Minibinder design against a germin-like protein

The starting design was a 79-residue minibinder with five strands, laid against a largely strand-built face of a germin-like protein from Malpighiales. All structures and effects described here come from a prediction and may not reflect real binding.

Target sequence: MDRLNTNGITLARIDYAANAGLNPPHTHPRAAEILMVLEGTVYAGFVTSNPDHRLFSKILRPGDVFVFPFGMIHFQLNLGKTPALAFAALTSQNPGVMTLANGIFGADPSINLEVVAKAFHLDKNLVSKLQGQEWANPS

Starting design: GIFYIELPNGEILRLESEVKILADTEDEKVYEFFINFYRLGEDEPFGVLVFRIYLDKKDKAKFKVEIIEEKGVDILFLN

Predicted structure:
Amino acid sequence: MDRLNTNGITLARIDYAANAGLNPPHTHPRAAEILMVLEGTVYAGFVTSNPDHRLFSKILRPGDVFVFPFGMIHFQLNLGKTPALAFAALTSQNPGVMTLANGIFGADPSINLEVVAKAFHLDKNLVSKLQGQEWANPS
Amino acid sequence: GIFYIELPNGEILRLESEVKILADTEDEKVYEFFINFYRLGEDEPFGVLVFRIYLDKKDKAKFKVEIIEEKGVDILFLN
Repeated sequence: MDRLNTNGITLARIDYAANAGLNPPHTHPRAAEILMVLEGTVYAGFVTSNPDHRLFSKILRPGDVFVFPFGMIHFQLNLGKTPALAFAALTSQNPGVMTLANGIFGADPSINLEVVAKAFHLDKNLVSKLQGQEWANPS
Repeated sequence: GIFYIELPNGEILRLESEVKILADTEDEKVYEFFINFYRLGEDEPFGVLVFRIYLDKKDKAKFKVEIIEEKGVDILFLN
């Protein structure tokens, strides 16, 4: 993802790989985001904060926009068989990024197994397996 | 396309957007993306964003964005 900083906003080009290219659930701790689809078909959504955790989502086509509110968990998935292309405007020169799975399962050193297992209501063996995977940052 | 957003204060805005391809040459593709911002029930936009996006066909890392118009969008930066 390539970025430009201008006058209190960040502008970013986002390429989604064909056949389910995914920008996994993540947050921008210090910005809201306007997503603008230029090419392809992109499924996008966000989840609201405590207490409601409501999902708002939409399938976007060229010329569509979708707004991710400040700090909320959001994602995008390419639904098409060809690459999709979007641009984003973020309301900060330093929006930050936190990819949830990479942080929780890919932390170094690892978060204590019991903490993760209890938080997710998962078997410790499954959590151990998840924490043993490679968690590369999304490009 | 049309998108509705609820601001923290409960106000609902309507965004109307479109994209045009201005050029599609061997070396470059140029888009212009228009977004009008409306207060609910109003026919005249209070805000506008227009971006012109220049993509290099040989190098995806090379791109340029011009802000053609930016009016009335400070409300989007409120938490």

The binder's first two strands lay along the target's Pro62 to Val67. Its other strands covered a hydrophobic patch formed by the target's Leu11, Met36, Leu38, Leu85 and Phe87, bordered by the charged Arg13 and Glu39. Each round was compared with the parent, the best design up to that point. All changes were to binder residues.

Round 1. Glu18Gln/Tyr31Asn changed strands 2 and 3. Glu18 had grazed the target's Gly63, while Tyr31 had packed against the target's Leu38, Glu39 and Leu85 and hydrogen-bonded to Glu39. Modelled in complex with the target, the variant was seemingly a far weaker binder and was dropped. It had no reliable pose. Asparagine probably cannot replace tyrosine's ring and reach, but the two changes were not separated.

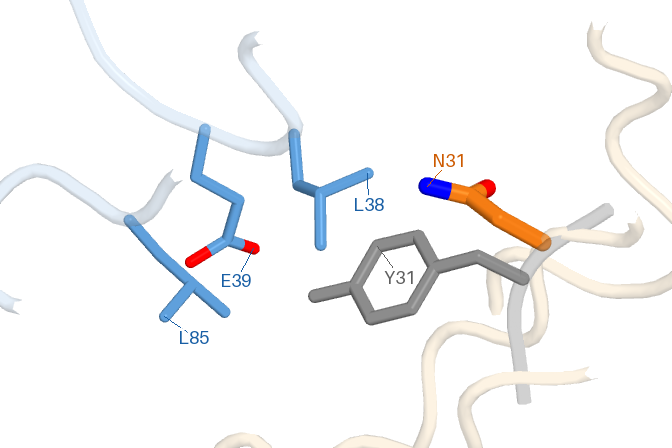
Tyr31Asn beside the target's Leu38, Glu39 and Leu85, with the old side chain in gray, the new one in orange and target residues in blue. In every panel, a dashed line is a polar contact in that particular model; the description keeps to bonds found in a majority of the models.

Round 2. Glu18Ile replaced only the glutamate that skimmed the target's Gly63. Predicted recognition of the target was intact, and the parent stayed. Ile18 made the same faint contact, suggesting that the negative charge contributed little.

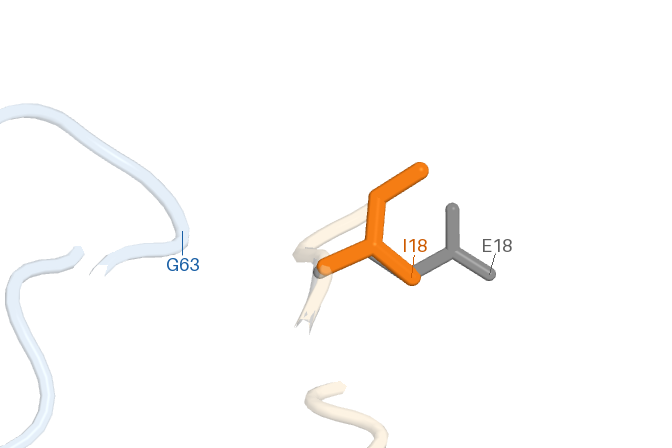
Glu18Ile and the target's Gly63.

Round 3. Phe63Asp replaced a strand 5 ring that had rested on the target's Arg13 and Phe87. Against the parent, predicted binding was equivalent, and the change was not kept. Asp63 formed a salt bridge with Arg13, and the binder's Lys60 formed another with the target's Asp15. The binder's Gly1 gained a backbone hydrogen bond to the target's Gly63, while its Leu55 left Phe87. Polar gains may have offset the lost packing.

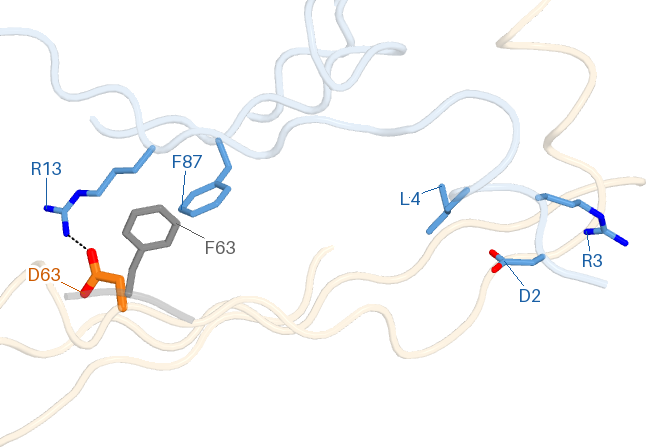
Phe63Asp with the target's Asp2, Arg3, Leu4, Arg13 and Phe87.

Round 4. Phe3Leu altered a strand 1 residue that had packed against the target's Phe66 and Val67. The modelled variant was seemingly a stronger binder and became the parent. Leu3 kept both contacts and added the target's Val65, although the binder's Leu55 lost touch with Phe87. A branched aliphatic side chain may fit this stretch better than a flat ring.

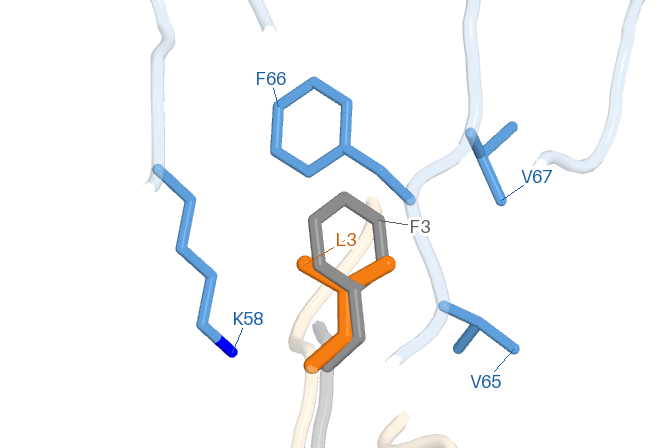
Phe3Leu with the target's Lys58, Val65, Phe66 and Val67.

Round 5. Phe33Glu/Ile35Met changed two strand 3 residues. Both had contacted the target's Met36 and Val65, and Phe33 had also reached Leu38 and Gly63. Predicted recognition of the target was much poorer, and the pair was discarded. The binder took a different pose, with Glu33 against the target's Met36 and Met35 against its Ile34 and Ala89. Placing a charge on a hydrophobic patch was a likely cause, though Ile35Met may have contributed.

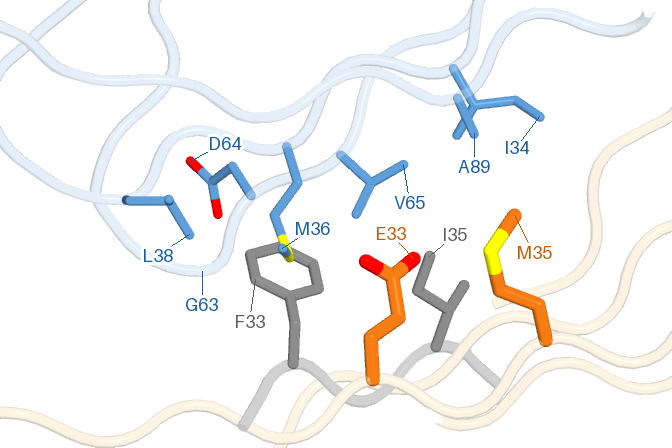
Phe33Glu/Ile35Met with the target's Ile34, Met36, Leu38, Gly63, Asp64, Val65 and Ala89.

Round 6. Ile5Val shortened a strand 1 side chain that had leaned on the target's Val67. Binding was predicted to match the parent's, so Ile5 stayed. Valine still reached Val67, and the extra carbon appeared dispensable.

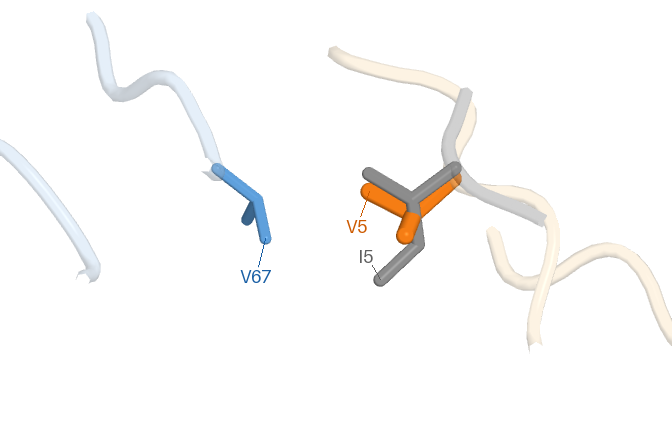
Ile5Val and the target's Val67.

Round 7. Glu18Met/Ile67Ala changed the residue that brushed the target's Gly63 and a strand 5 residue with no lasting target contact. In the model, the variant was seemingly no different as a binder and was not adopted. Met18 still brushed Gly63, Ala67 made no stable contact, and the binder's Leu55 regained the target's Phe87. Both side chains were probably too peripheral for these substitutions to matter.

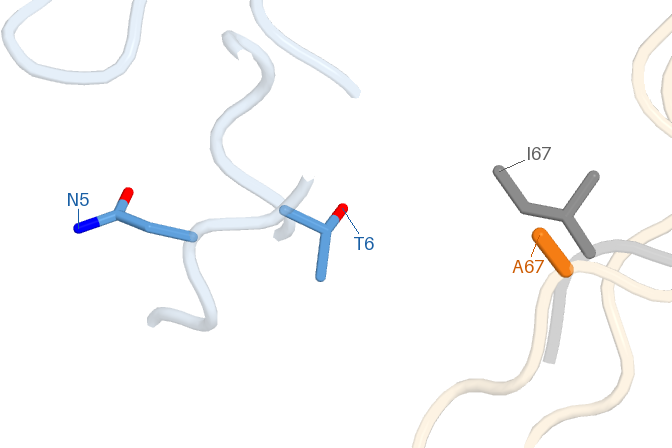
Ile67Ala with the target's Asn5 and Thr6.

Round 8. Ser17Trp replaced a strand 2 serine that had hydrogen-bonded to the backbone of the target's Gly63 and packed against its Val65. Predicted recognition was far poorer, and the parent stood. No dependable pose emerged. Tryptophan lacks the hydroxyl and was probably too bulky for a site so close to the target's backbone.

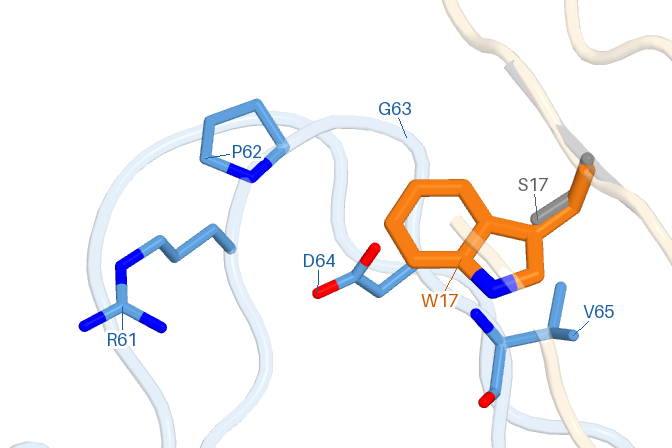
Ser17Trp laid onto the parent's pose, with the target's Arg61 to Val65.

Round 9. Ile75Ala/Leu78Asn changed two residues in the C-terminal loop, neither in steady contact with the target. Compared with the parent, the variant was computed to bind about equally and was set aside. Ala75 made no steady contact either. Asn78 grazed the target's Arg3, while the binder's Phe63 lost a contact it had with that arginine. This parent apparently depended little on either hydrophobic side chain.

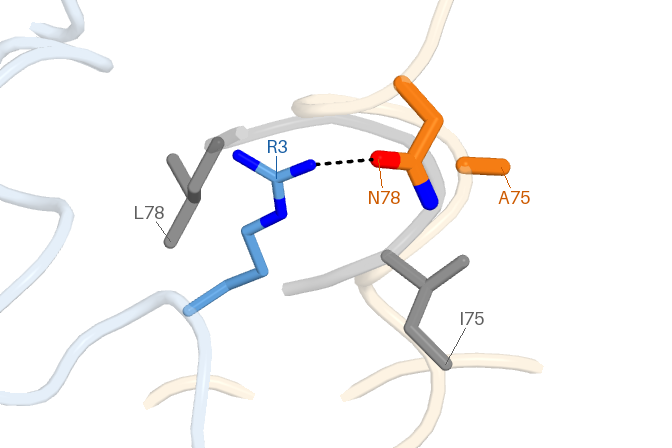
Ile75Ala/Leu78Asn near the target's Arg3, with the parent laid onto the new pose.

Round 10. Glu18Pro put proline into strand 2, where glutamate had lightly touched the target's Gly63. The modelled variant was seemingly a weaker binder and was dropped. Pro18 had no steady contact, the binder's Ser17 lost its hydrogen bond to Gly63, and its Leu3 and Leu15 came off the target's Val65. New packing by the binder's Phe51 (on Leu11 and Ala89) and Leu55 (on Leu38) did not compensate. Proline, with its constrained backbone and missing amide hydrogen, probably distorted the strand.

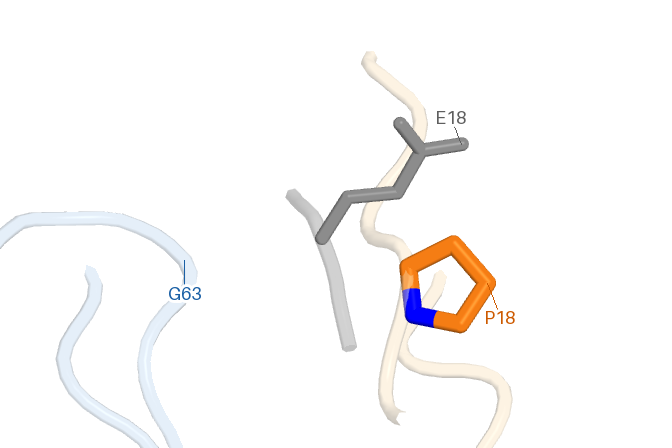
Glu18Pro and the target's Gly63.

Round 11. Tyr31Asn/Leu78Glu replaced the tyrosine seated on the target's Leu38, Glu39 and Leu85, along with a loop leucine that had no regular contact. Predicted recognition was much poorer, and the parent was retained. The model found no convincing pose. Tyr31Asn, shared with round 1, was the likelier cause, although it was never tried alone.

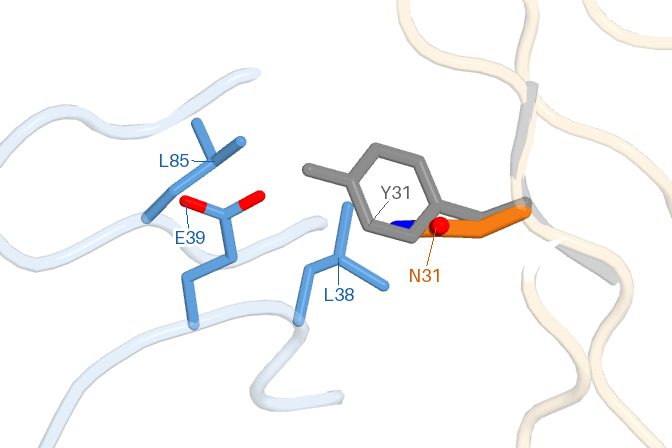
Tyr31Asn laid onto the parent's pose, with the target's Leu38, Glu39 and Leu85.

Round 12. Leu78Asn changed only that loop leucine, which had no consistent partner on the target. Predicted binding was on a par with the parent's, and Leu78 stayed. Asn78 found no steady partner either, and the binder's Phe63 again lost the target's Arg3. The position seemed exposed enough to accept a neutral polar residue.

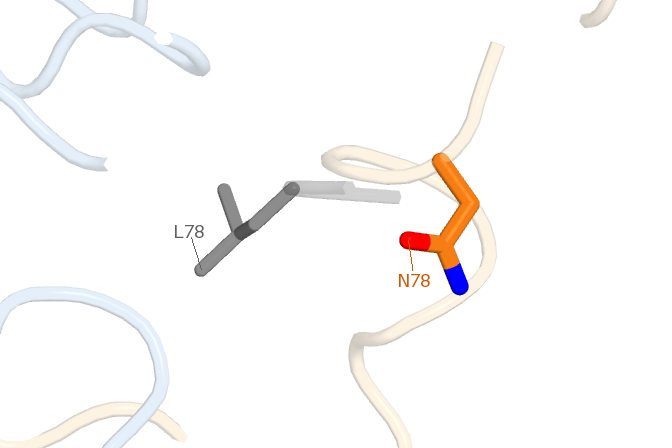
Leu78Asn, with the parent laid onto the new pose and no target residue close enough to draw.

Round 13. Phe63Trp/Glu70Gln changed two strand 5 residues. Phe63 had packed against the target's Arg3, Arg13 and Phe87, whereas Glu70 had no stable contact. Modelled with the target, the variant was seemingly a stronger binder and became the parent. Trp63 kept Arg13 and Phe87, left Arg3, and added the target's Leu11 and Ala12, while Gln70 skimmed its Asn5. The binder's Leu76 settled on the target's Ile9 and Thr91, and its Asn79 hydrogen-bonded to the Thr91 backbone. Wider ring coverage and a better-seated tail may both have helped, but neither change could be credited alone.

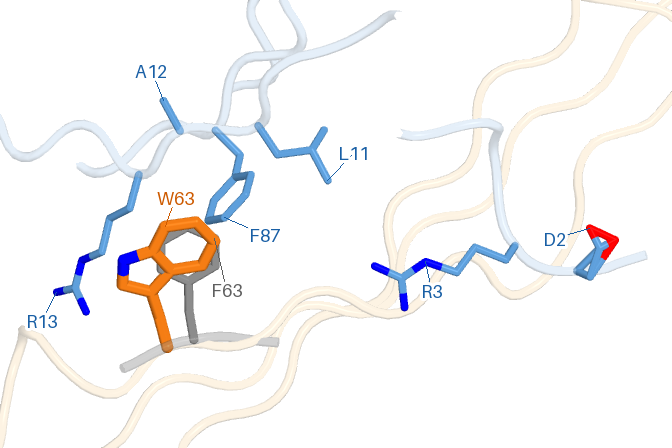
Phe63Trp with the target's Asp2, Arg3, Leu11, Ala12, Arg13 and Phe87.

Round 14. Gln70Val replaced the glutamine that had just reached the target's Asn5. Predicted recognition was preserved, and the parent remained. Val70 packed against the target's Asp2, Arg3 and Leu4. Contacts with this N-terminal loop apparently added little, and glutamine itself was not required.

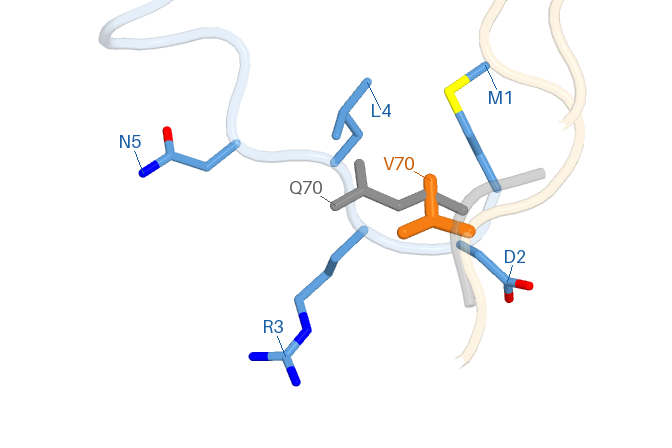
Gln70Val with the target's Met1 to Asn5.

Round 15. Ile2Leu/Leu76Phe changed residues near both ends of the binder. Ile2 had made a backbone hydrogen bond to the target's Lys58, and Leu76 had rested on its Ile9 and Thr91. Against the parent, predicted binding was far weaker, and the pair was rejected. In the altered pose, Leu2 had no steady contact, while Phe76 packed against the target's Gly8 and Gln93 and made backbone hydrogen bonds with Ile9 and Leu11. The larger ring may have forced a rearrangement, or leucine may have supported strand 1 less well.

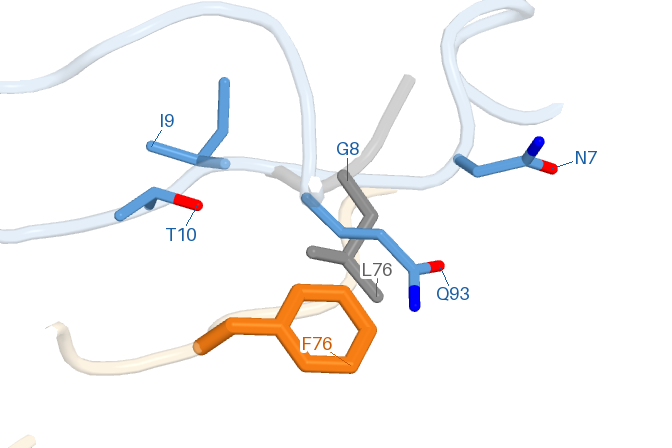
Leu76Phe with the target's Asn7 to Thr10 and Gln93, and the parent laid onto the new pose.

Round 16. Trp63Tyr replaced the ring spanning the target's Leu11, Ala12, Arg13 and Phe87. The modelled variant seemed to bind no differently, so Trp63 stayed. Tyr63 kept Arg13 and Phe87 and traded the other two for packing and a hydrogen bond to the backbone of the target's Asp2. The binder's Leu78 also reached the target's Thr91. These gains plausibly balanced the smaller ring.

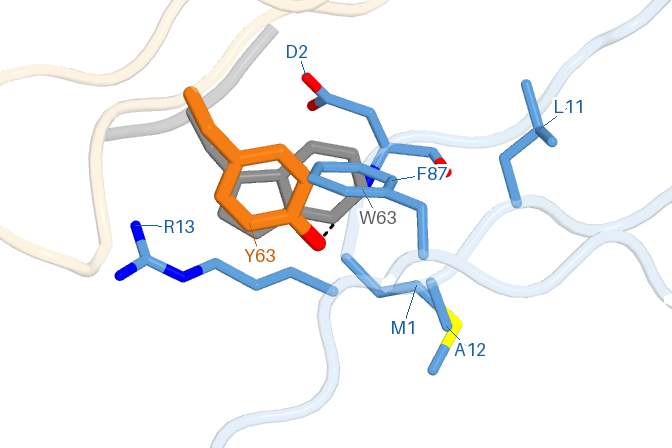
Trp63Tyr with the target's Met1, Asp2, Leu11, Ala12, Arg13 and Phe87.

Round 17. Glu18Arg reversed the charge of the residue grazing the target's Gly63. Predicted recognition was far poorer, and the change was dropped. No reliable pose was obtained, and the faint original contact did not explain why. Since isoleucine and methionine had been tolerated, arginine's positive charge or length was a likelier problem than losing glutamate.

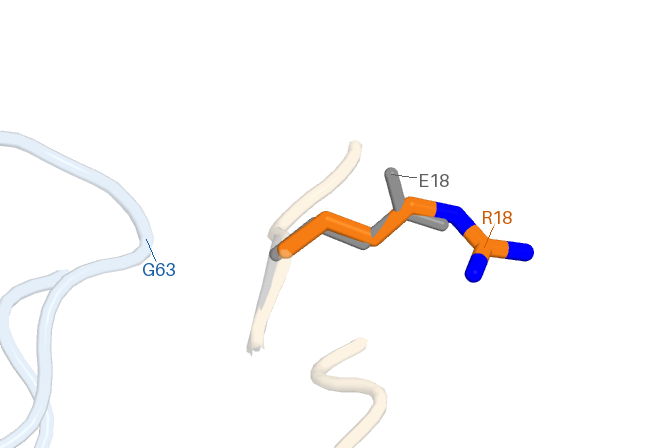
Glu18Arg laid onto the parent's pose, with the target's Gly63.

The best design overall was the round 13 variant, carrying Phe3Leu/Phe63Trp/Glu70Gln. It was predicted to bind better than the starting design, with a confidently modelled interface.

Final design: GILYIELPNGEILRLESEVKILADTEDEKVYEFFINFYRLGEDEPFGVLVFRIYLDKKDKAKWKVEIIEQKGVDILFLN

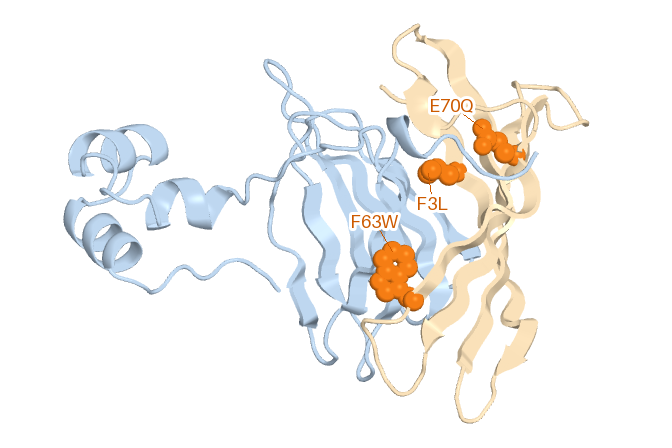
The final complex, with the target in pale blue, the binder in pale orange and side chains that differ from the start as orange spheres.

For this target, the predictions favored broad hydrophobic coverage with a few polar anchors. The binder's Phe33, Ile35, Phe51, Ile53, Leu55 and Val65 covered the target's central patch, though only the first two were varied. Along the target's Val65 to Val67, leucine was preferred to phenylalanine at binder position 3, and isoleucine or valine served at position 5. The apparent anchors were the binder's small Ser17, bonded to the target's Gly63 backbone, and its Tyr31, which combined ring packing with a hydrogen bond to the target's Glu39. Binder position 63, facing the target's Arg13 and Phe87, carried tryptophan or tyrosine in the best-performing designs, although aspartate had matched phenylalanine earlier.

The predictions argued against bulk at binder position 17 and proline or arginine at 18. On the evidence of paired changes only, they also disfavored Tyr31Asn, Phe33Glu/Ile35Met and Ile2Leu/Leu76Phe. Binder positions 67, 70, 75 and 78 allowed some freedom, but new contacts at the rim did not by themselves mean stronger predicted binding.